The target was a DUF2442 domain-containing protein from Lysobacter: MRLGGIMEIKVFATEGGALVLLPFDTDVSDQLLEIGALQRIGEGSVPDASLSPELIAVLSTGSPAMAQPPDVEPVLRAVAMHAAV

The starting design was a 93-residue minibinder: MRRRRSSLSRRRRRVVSGEELKKIYEEYKDEIEEILEEEEFSGEEFRTAILGVLIGIYEEAAEKGISPSDVKSSLRNLINVLKLYIELRKKKQ

Here is the predicted structure of the unmutated complex.
């Protein structure tokens, strides 16, 4: 079942350099702040097809999700290309 | 942020030329590679991802006709993310 959707996300980095994603319209919870120093690095629009199915499944429930190694490039690309300036 | 432009240039934005794009790419590529080399990242996946994003921005600009301003903004954002990531790792040492 193919869907060419776009996922709007917020992106954070942990102290260890892992990327944590949140759906754009989801507030950062106290839970995320309590598990470690998270630094917001940006936001962006990423094609669903460019992310792992597991990541999409978690984000679709509105939950924060850890980017897997193959997700890092498309996520960082989306943040870099965001037209915020 | 400027508002004097009518902003109705919906389809008339200036597209970066191939020559212009190459100059922008090389300038920012040199800066990114210098940062990555100086910090000696053990995170091979992260380094590969950063370089992949750089190439992806270049390819998308060439394919979709992104303006020179947007290309520069994207590359500056990439550099800012990289610098922030480095600062977070320094705090972890």
């Amino acid at each position: 079942m193919r869907l060419g959707g776009i996922m709007e996300i917020k992106v954070f980095a942990t102290e260890g350099g892992a990327l944590v994603l949140l759906p754009f319209d989801t507030d950062v919870s106290d839970q995320l702040l309590e598990i470690g120093a998270l630094q917001r690095i940006g936001e962006g629009s990423v094609p669903d097809a460019s992310l792992s199915p597991e990541l999409i499944a978690v984000l679709s429930t509105g939950s924060p999700a850890m980017a897997q190694p193959p997700d890092v490039e498309p996520v960082l690309r989306a943040v870099a290309m965001h037209a915020a300036v | 942020m400027r508002r004097r432009r009518s902003s109705l240039s919906r389809r008339r934005r200036r597209v970066v030329s191939g020559e212009e794009l190459k100059k922008i790419y090389e300038e920012y590529k040199d800066e990114i590679e210098e940062i990555l080399e100086e910090e000696e990242f053990s995170g091979e996946e992260f380094r590969t991802a950063i370089l992949g994003v750089l190439i992806g921005i270049y390819e998308e600009a060439a394919e979709k006709g992104i303006s020179p301003s947007d290309v520069k903004s994207s590359l500056r954002n990439l550099i800012n993310v990289l610098k922030l990531y480095i600062e977070l790792r320094k705090k972890k040492q």

The site centred on the target's helix from Pro69 to Met81, flanked by strand residues Ala13, Gln39 and Ile41 and a turn around Glu15. The binder's second helix lay along the target helix, while its third reached across to the strands. All structures and binding outcomes here were computed, not measured. Each mutant of the binder was compared with the reference, the best design up to that point.

## Mutant 1

With Ser73Lys, Lys91Arg and Lys92Gly, predicted binding got better. Gly92 gave up a salt bridge to the target's Glu15, which Arg91 only brushed, and Lys73 grazed the target's Ala83. These faint contacts did not explain the gain, but the mutant became the reference.

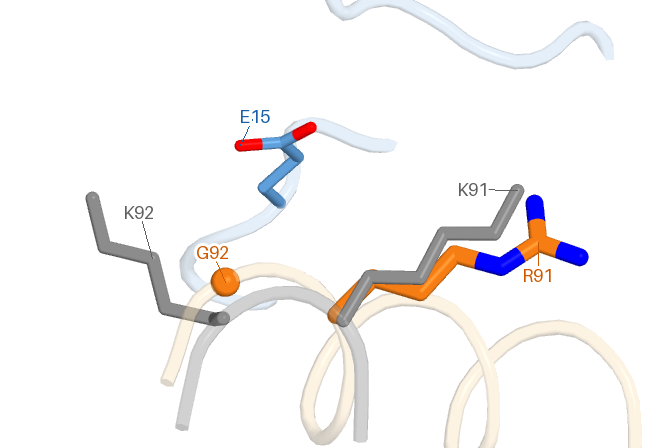
Lys92Gly and Lys91Arg near the target's Glu15, with old side chains gray, new ones orange and target residues blue. These views use one predicted model apiece and draw its polar contacts as dashes; the text follows the consensus of the predictions, so the two can differ.

## Mutant 2

The Val53Trp, Ile57Val, Ser74Met mutant was modelled as a severely compromised binder and could not be placed reliably. Val53 had nestled among the target's Glu73, Leu76 and Arg77, with Ile57 and Ser74 against the target's Met81. Tryptophan or methionine may have crowded the helices apart.

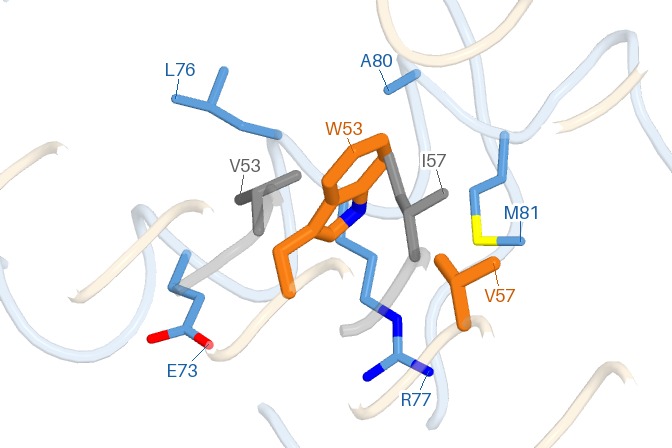
Val53Trp and Ile57Val overlaid near the target's Glu73, Leu76, Arg77 and Met81.

## Mutant 3

Judged against the reference, Ile57Met with Ser74Met greatly diminished predicted binding. No dependable pose emerged, even with Val53 intact. Both positions had touched the target's Met81, and two long side chains perhaps could not share that space.

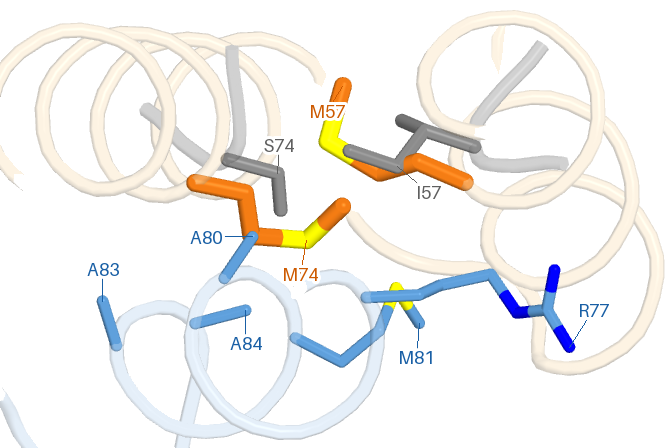
Ser74Met and Ile57Met around the target's Arg77, Ala80 and Met81.

## Mutant 4

Swapping in Ser6Arg and Val53Ala left a weaker predicted binder, its placement uncertain. Ser6 had made no consistent contact, so suspicion fell on Val53Ala, which removed carbon that had rested against the target helix.

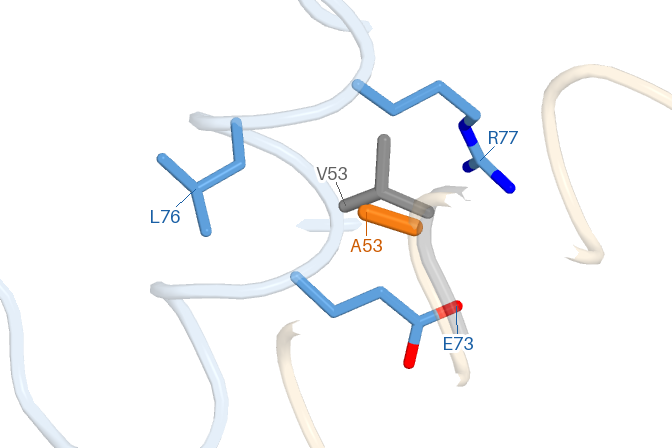
Val53Ala facing the target's Glu73, Leu76 and Arg77.

## Mutant 5

For Glu45Leu with Ile57Tyr, predicted binding got far worse, again without a trustworthy pose. Glu45 had only skimmed the target's Pro69. Tyrosine's rigid ring plausibly fitted poorly where Ile57 had met the target's Met81.

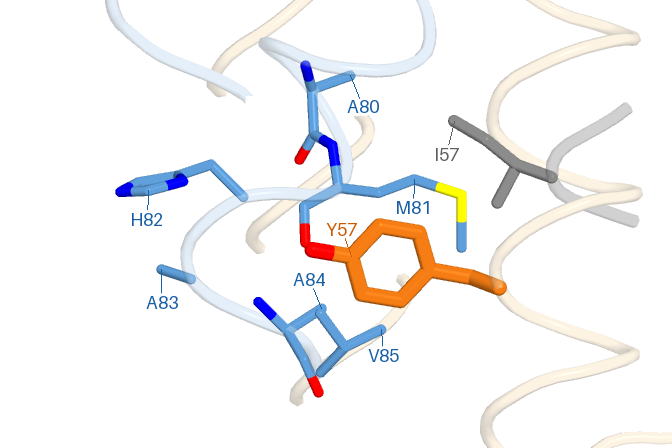
Ile57Tyr overlaid near the target's residues Ala80 through Val85.

## Mutant 6

The Asp70Gln, Tyr85Leu mutant was modelled as an improved binder and became the reference. Asp70 had hardly reached the target's Ala84, whereas the longer, neutral glutamine lay against it and hydrogen-bonded to its backbone. Leu85 lost tyrosine's hydrogen bond to the target's Gly17 and its contact with Ala13, but still touched Gly17 and Leu19. Either mutation could have supplied the gain.

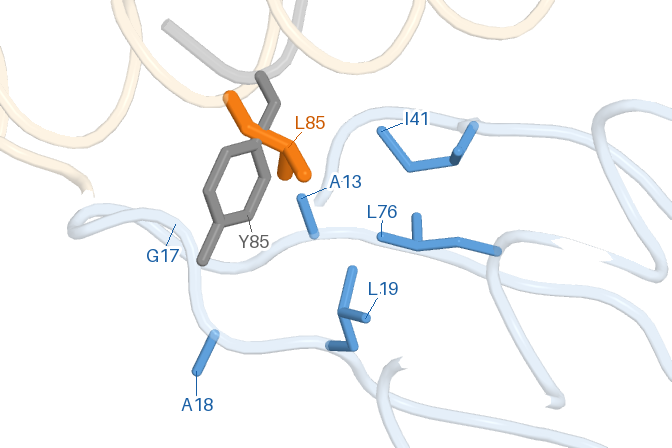
Tyr85Leu near the target's Ala13, Gly17, Leu19 and Ile41.

## Mutant 7

Against this reference, Ser74Leu, Leu85Tyr and Arg89Pro sharply diminished predicted binding and left the pose unresolved. Tyr85 had been accommodated earlier, making the others likelier causes. Leucine added bulk near the target's Ala80 and Met81, while helix-breaking proline replaced an arginine that had touched the target's Gly17.

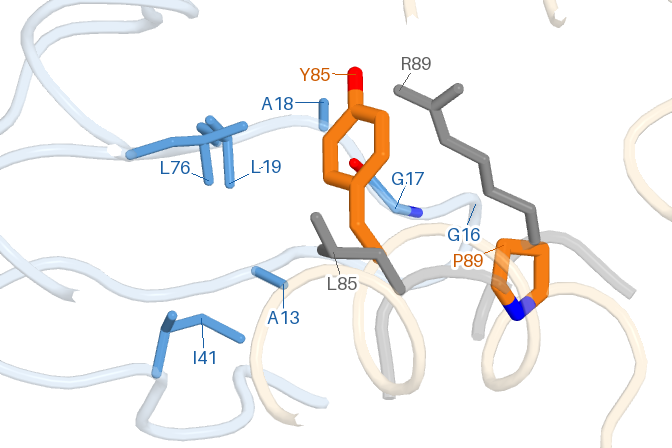
Leu85Tyr and Arg89Pro overlaid near the target's Gly16, Gly17 and Leu19.

## Mutant 8

Introducing Glu45Phe and Leu78Glu gave a weaker predicted binder in a different pose. Position 45 moved from the target's Pro69 to Ile35 and Ala37. Position 78, formerly just within reach of the target's Ala80, now hydrogen-bonded to Ser29. Exchanging charged and oily side chains may have unsettled the original fit.

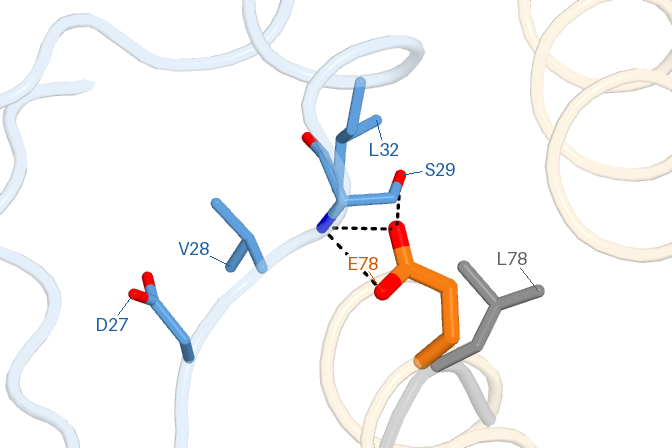
Leu78Glu, with the binders overlaid, near the target's Asp27, Val28, Ser29 and Leu32.

## Mutant 9

With Ser74Ala alone, predicted binding got better. Like serine, alanine only grazed the target's Ala80, Met81 and Ala84. The binder's Lys73 gained contact with that Ala84, while Gln70 lost its hydrogen bond there. Alanine probably helped by favoring helix and removing a hydroxyl from a tight, nonpolar spot. This became the reference.

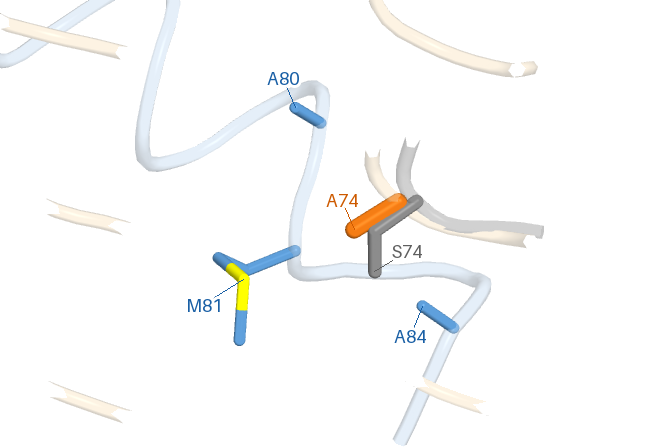
Ser74Ala beside the target's Ala80, Met81 and Ala84.

## Mutant 10

The Ala74Phe, Asn77Trp mutant was modelled as a badly compromised binder. Phe74 pressed against the target's Ala80, Met81, Ala84 and Val85. Trp77 reached the target's Ile41 and Val79 but forfeited asparagine's hydrogen bond to the Ala80 backbone. The binder's Phe46, Ala49 and Val53 all lost contacts, suggesting that the rings had levered the second helix out of place.

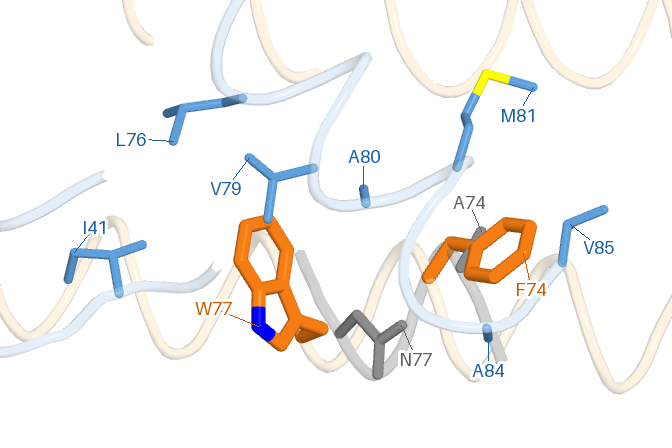
Asn77Trp and Ala74Phe near the target's Ile41, Val79, Ala80, Met81 and Ala84.

## Mutant 11

Compared with the reference, Gly52Ala with Leu78Phe diminished predicted binding. Light touches became firmer, Ala52 on the target's Glu73 and Phe78 on its Leu76. However, the binder's Gln70 lost the target's Ala84, and Leu85 lost Gly17 and Leu19, as though the third helix had shifted.

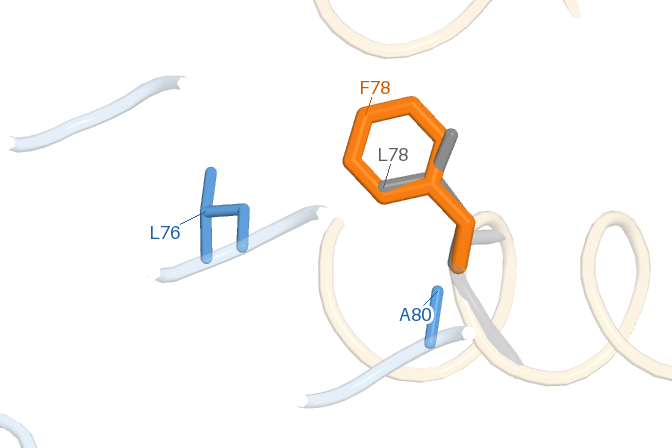
Leu78Phe beside the target's Leu76 and Ala80.

## Mutant 12

Swapping in Leu78Tyr and Leu88Lys produced a weaker predicted binder. Tyr78 leaned on the target's Leu76. Lys88 kept leucine's contact with the target's Gln39, added a hydrogen bond to it and reached Ala13. Yet the binder's Ala49, Gln70 and Lys73 lost contacts, so a ring at 78 may again have disturbed the fit.

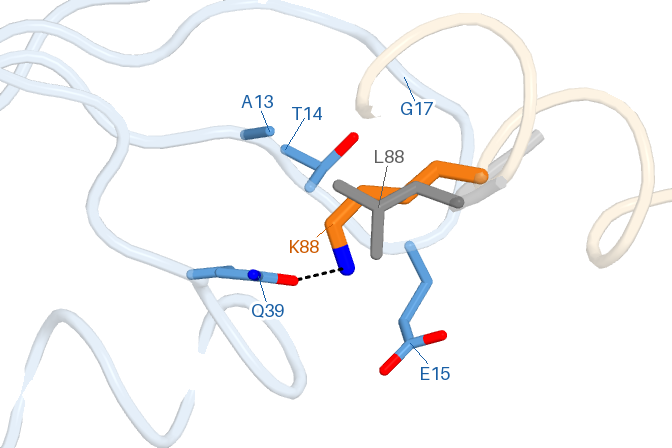
Leu88Lys near the target's Ala13, Glu15 and Gln39.

## Mutant 13

For Leu82Trp with Gly92Phe, predicted binding got much worse. Trp82 turned a marginal contact with the target's Leu76 into a firm one, and Phe92 covered the target's Glu15 and Gly16. Meanwhile Phe46 and Ala49 both lost the target's Val72, and Ala49 also lost Glu73. Added bulk seemed to displace existing packing.

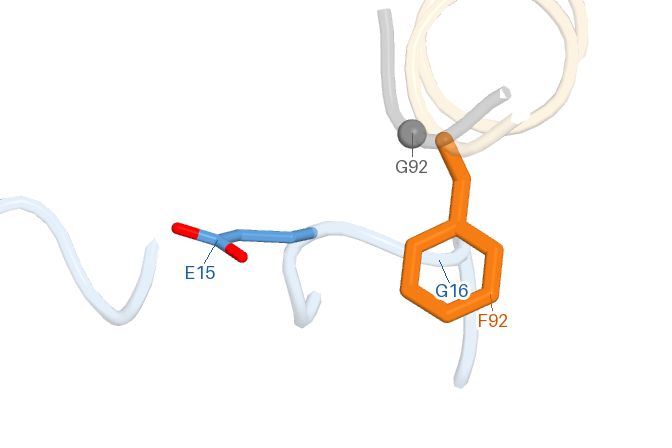
Gly92Phe beside the target's Glu15 and Gly16.

## Mutant 14

The Phe46Leu, Gly52Ala mutant was modelled as roughly equivalent to the reference, which was kept. Leu46 loosened phenylalanine's hold on the target's Val72, while Ala52 met the target's Glu73 and the binder's Glu60 formed a salt bridge with the target's Arg77. These effects may have cancelled. The result also made Leu78Phe the likelier liability in mutant 11.

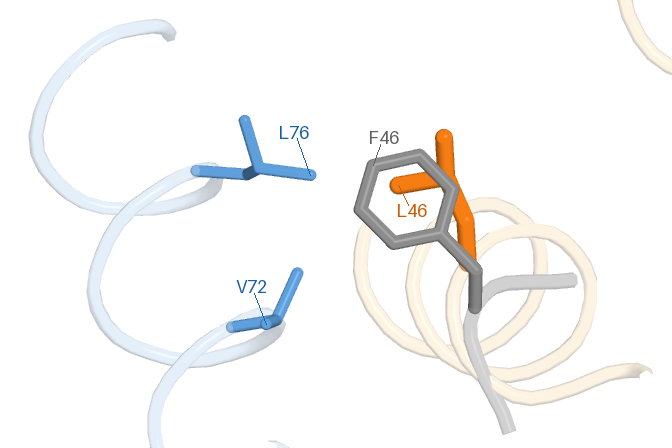
Phe46Leu facing the target's Val72 and Leu76.

## Mutant 15

Judged against the reference, Ala49Asn made essentially no difference to predicted binding and was not carried forward. Asparagine touched the target's Val72 and Glu73 just as alanine had, suggesting room for a modest polar side chain.

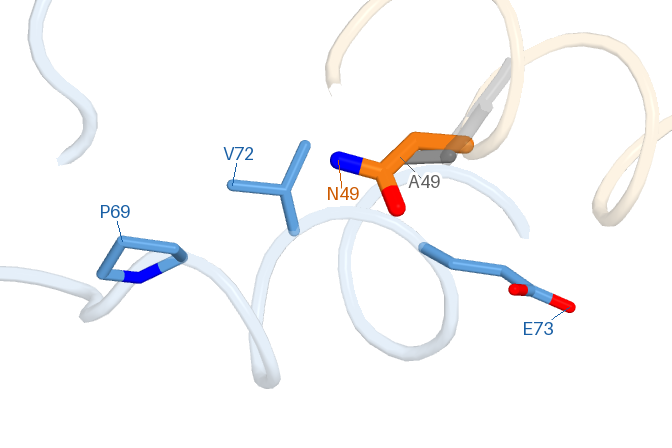
Ala49Asn near the target's Pro69, Val72 and Glu73.

## Mutant 16

Bringing in Ile66Leu and Leu88Ala left a stronger predicted binder, which became the reference. Leu66, in a binder loop, traded contact with the target's Val85 for a glancing touch on Met81. Ala88 gave up the target's Gln39 and formed a backbone-to-backbone hydrogen bond with Gly16, while the binder's Leu85 left the target's Gly17 and Leu19. The smaller residue may have let the backbones approach, though neither mutation was tried alone.

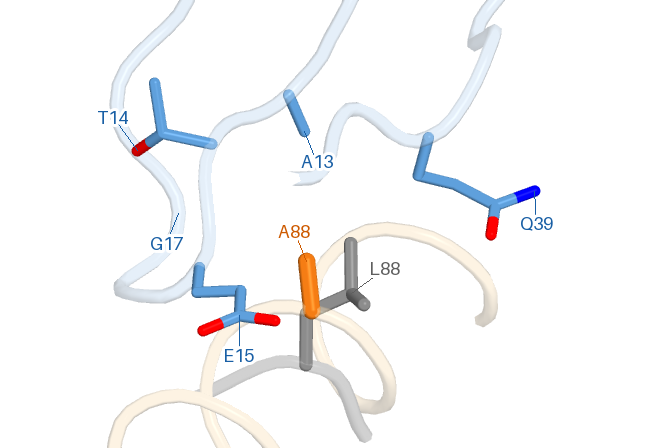
Leu88Ala near the target's Ala13, Glu15, Gly17 and Gln39.

## The resulting design

Mutant 16 was the best overall, with a confidently modelled interface and far better predicted binding than the start. It combined Ile66Leu, Asp70Gln, Ser73Lys, Ser74Ala, Tyr85Leu, Leu88Ala, Lys91Arg and Lys92Gly.

Its sequence was: MRRRRSSLSRRRRRVVSGEELKKIYEEYKDEIEEILEEEEFSGEEFRTAILGVLIGIYEEAAEKGLSPSQVKKALRNLINVLKLLIEARKRGQ

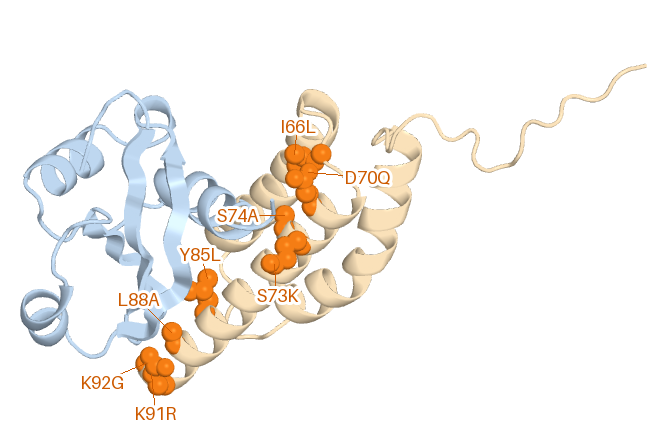
The final complex, with the target pale blue, the binder pale orange and side chains that differ from the start as orange spheres.

## What the target wanted

The predictions favored compact, mostly nonpolar packing along the target helix. The binder's Phe46 and Ala49 covered the target's Val72, Val53 sat among Glu73, Leu76 and Arg77, and Ile57 met Met81. Leucine at 46 (alongside Gly52Ala) and asparagine at 49 were tolerated, but every mutant altering 53 or 57 fared worse, always with other mutations present.

On the binder's third helix, the predictions favored a small residue at 74, where alanine gave the only gain traceable to a single mutation. Around it, the long polar Gln70 and Lys73 rested on the target's Ala84, and Asn77 hydrogen-bonded to the target's backbone at Ala80 and His82. The binder's aliphatic Val81, Leu84 and Leu85 covered the target's Ile41, while small Ala88 sat by the Gly16 turn.

The main thing to avoid was extra bulk between the helices. Mutants with large residues at binder position 74, or rings at 77, 78 or 82, all had poorer predicted binding, as did those carrying Glu78 or Pro89. The rings often made new contacts while established ones disappeared, and the predictions favored preserving the fit of both helices.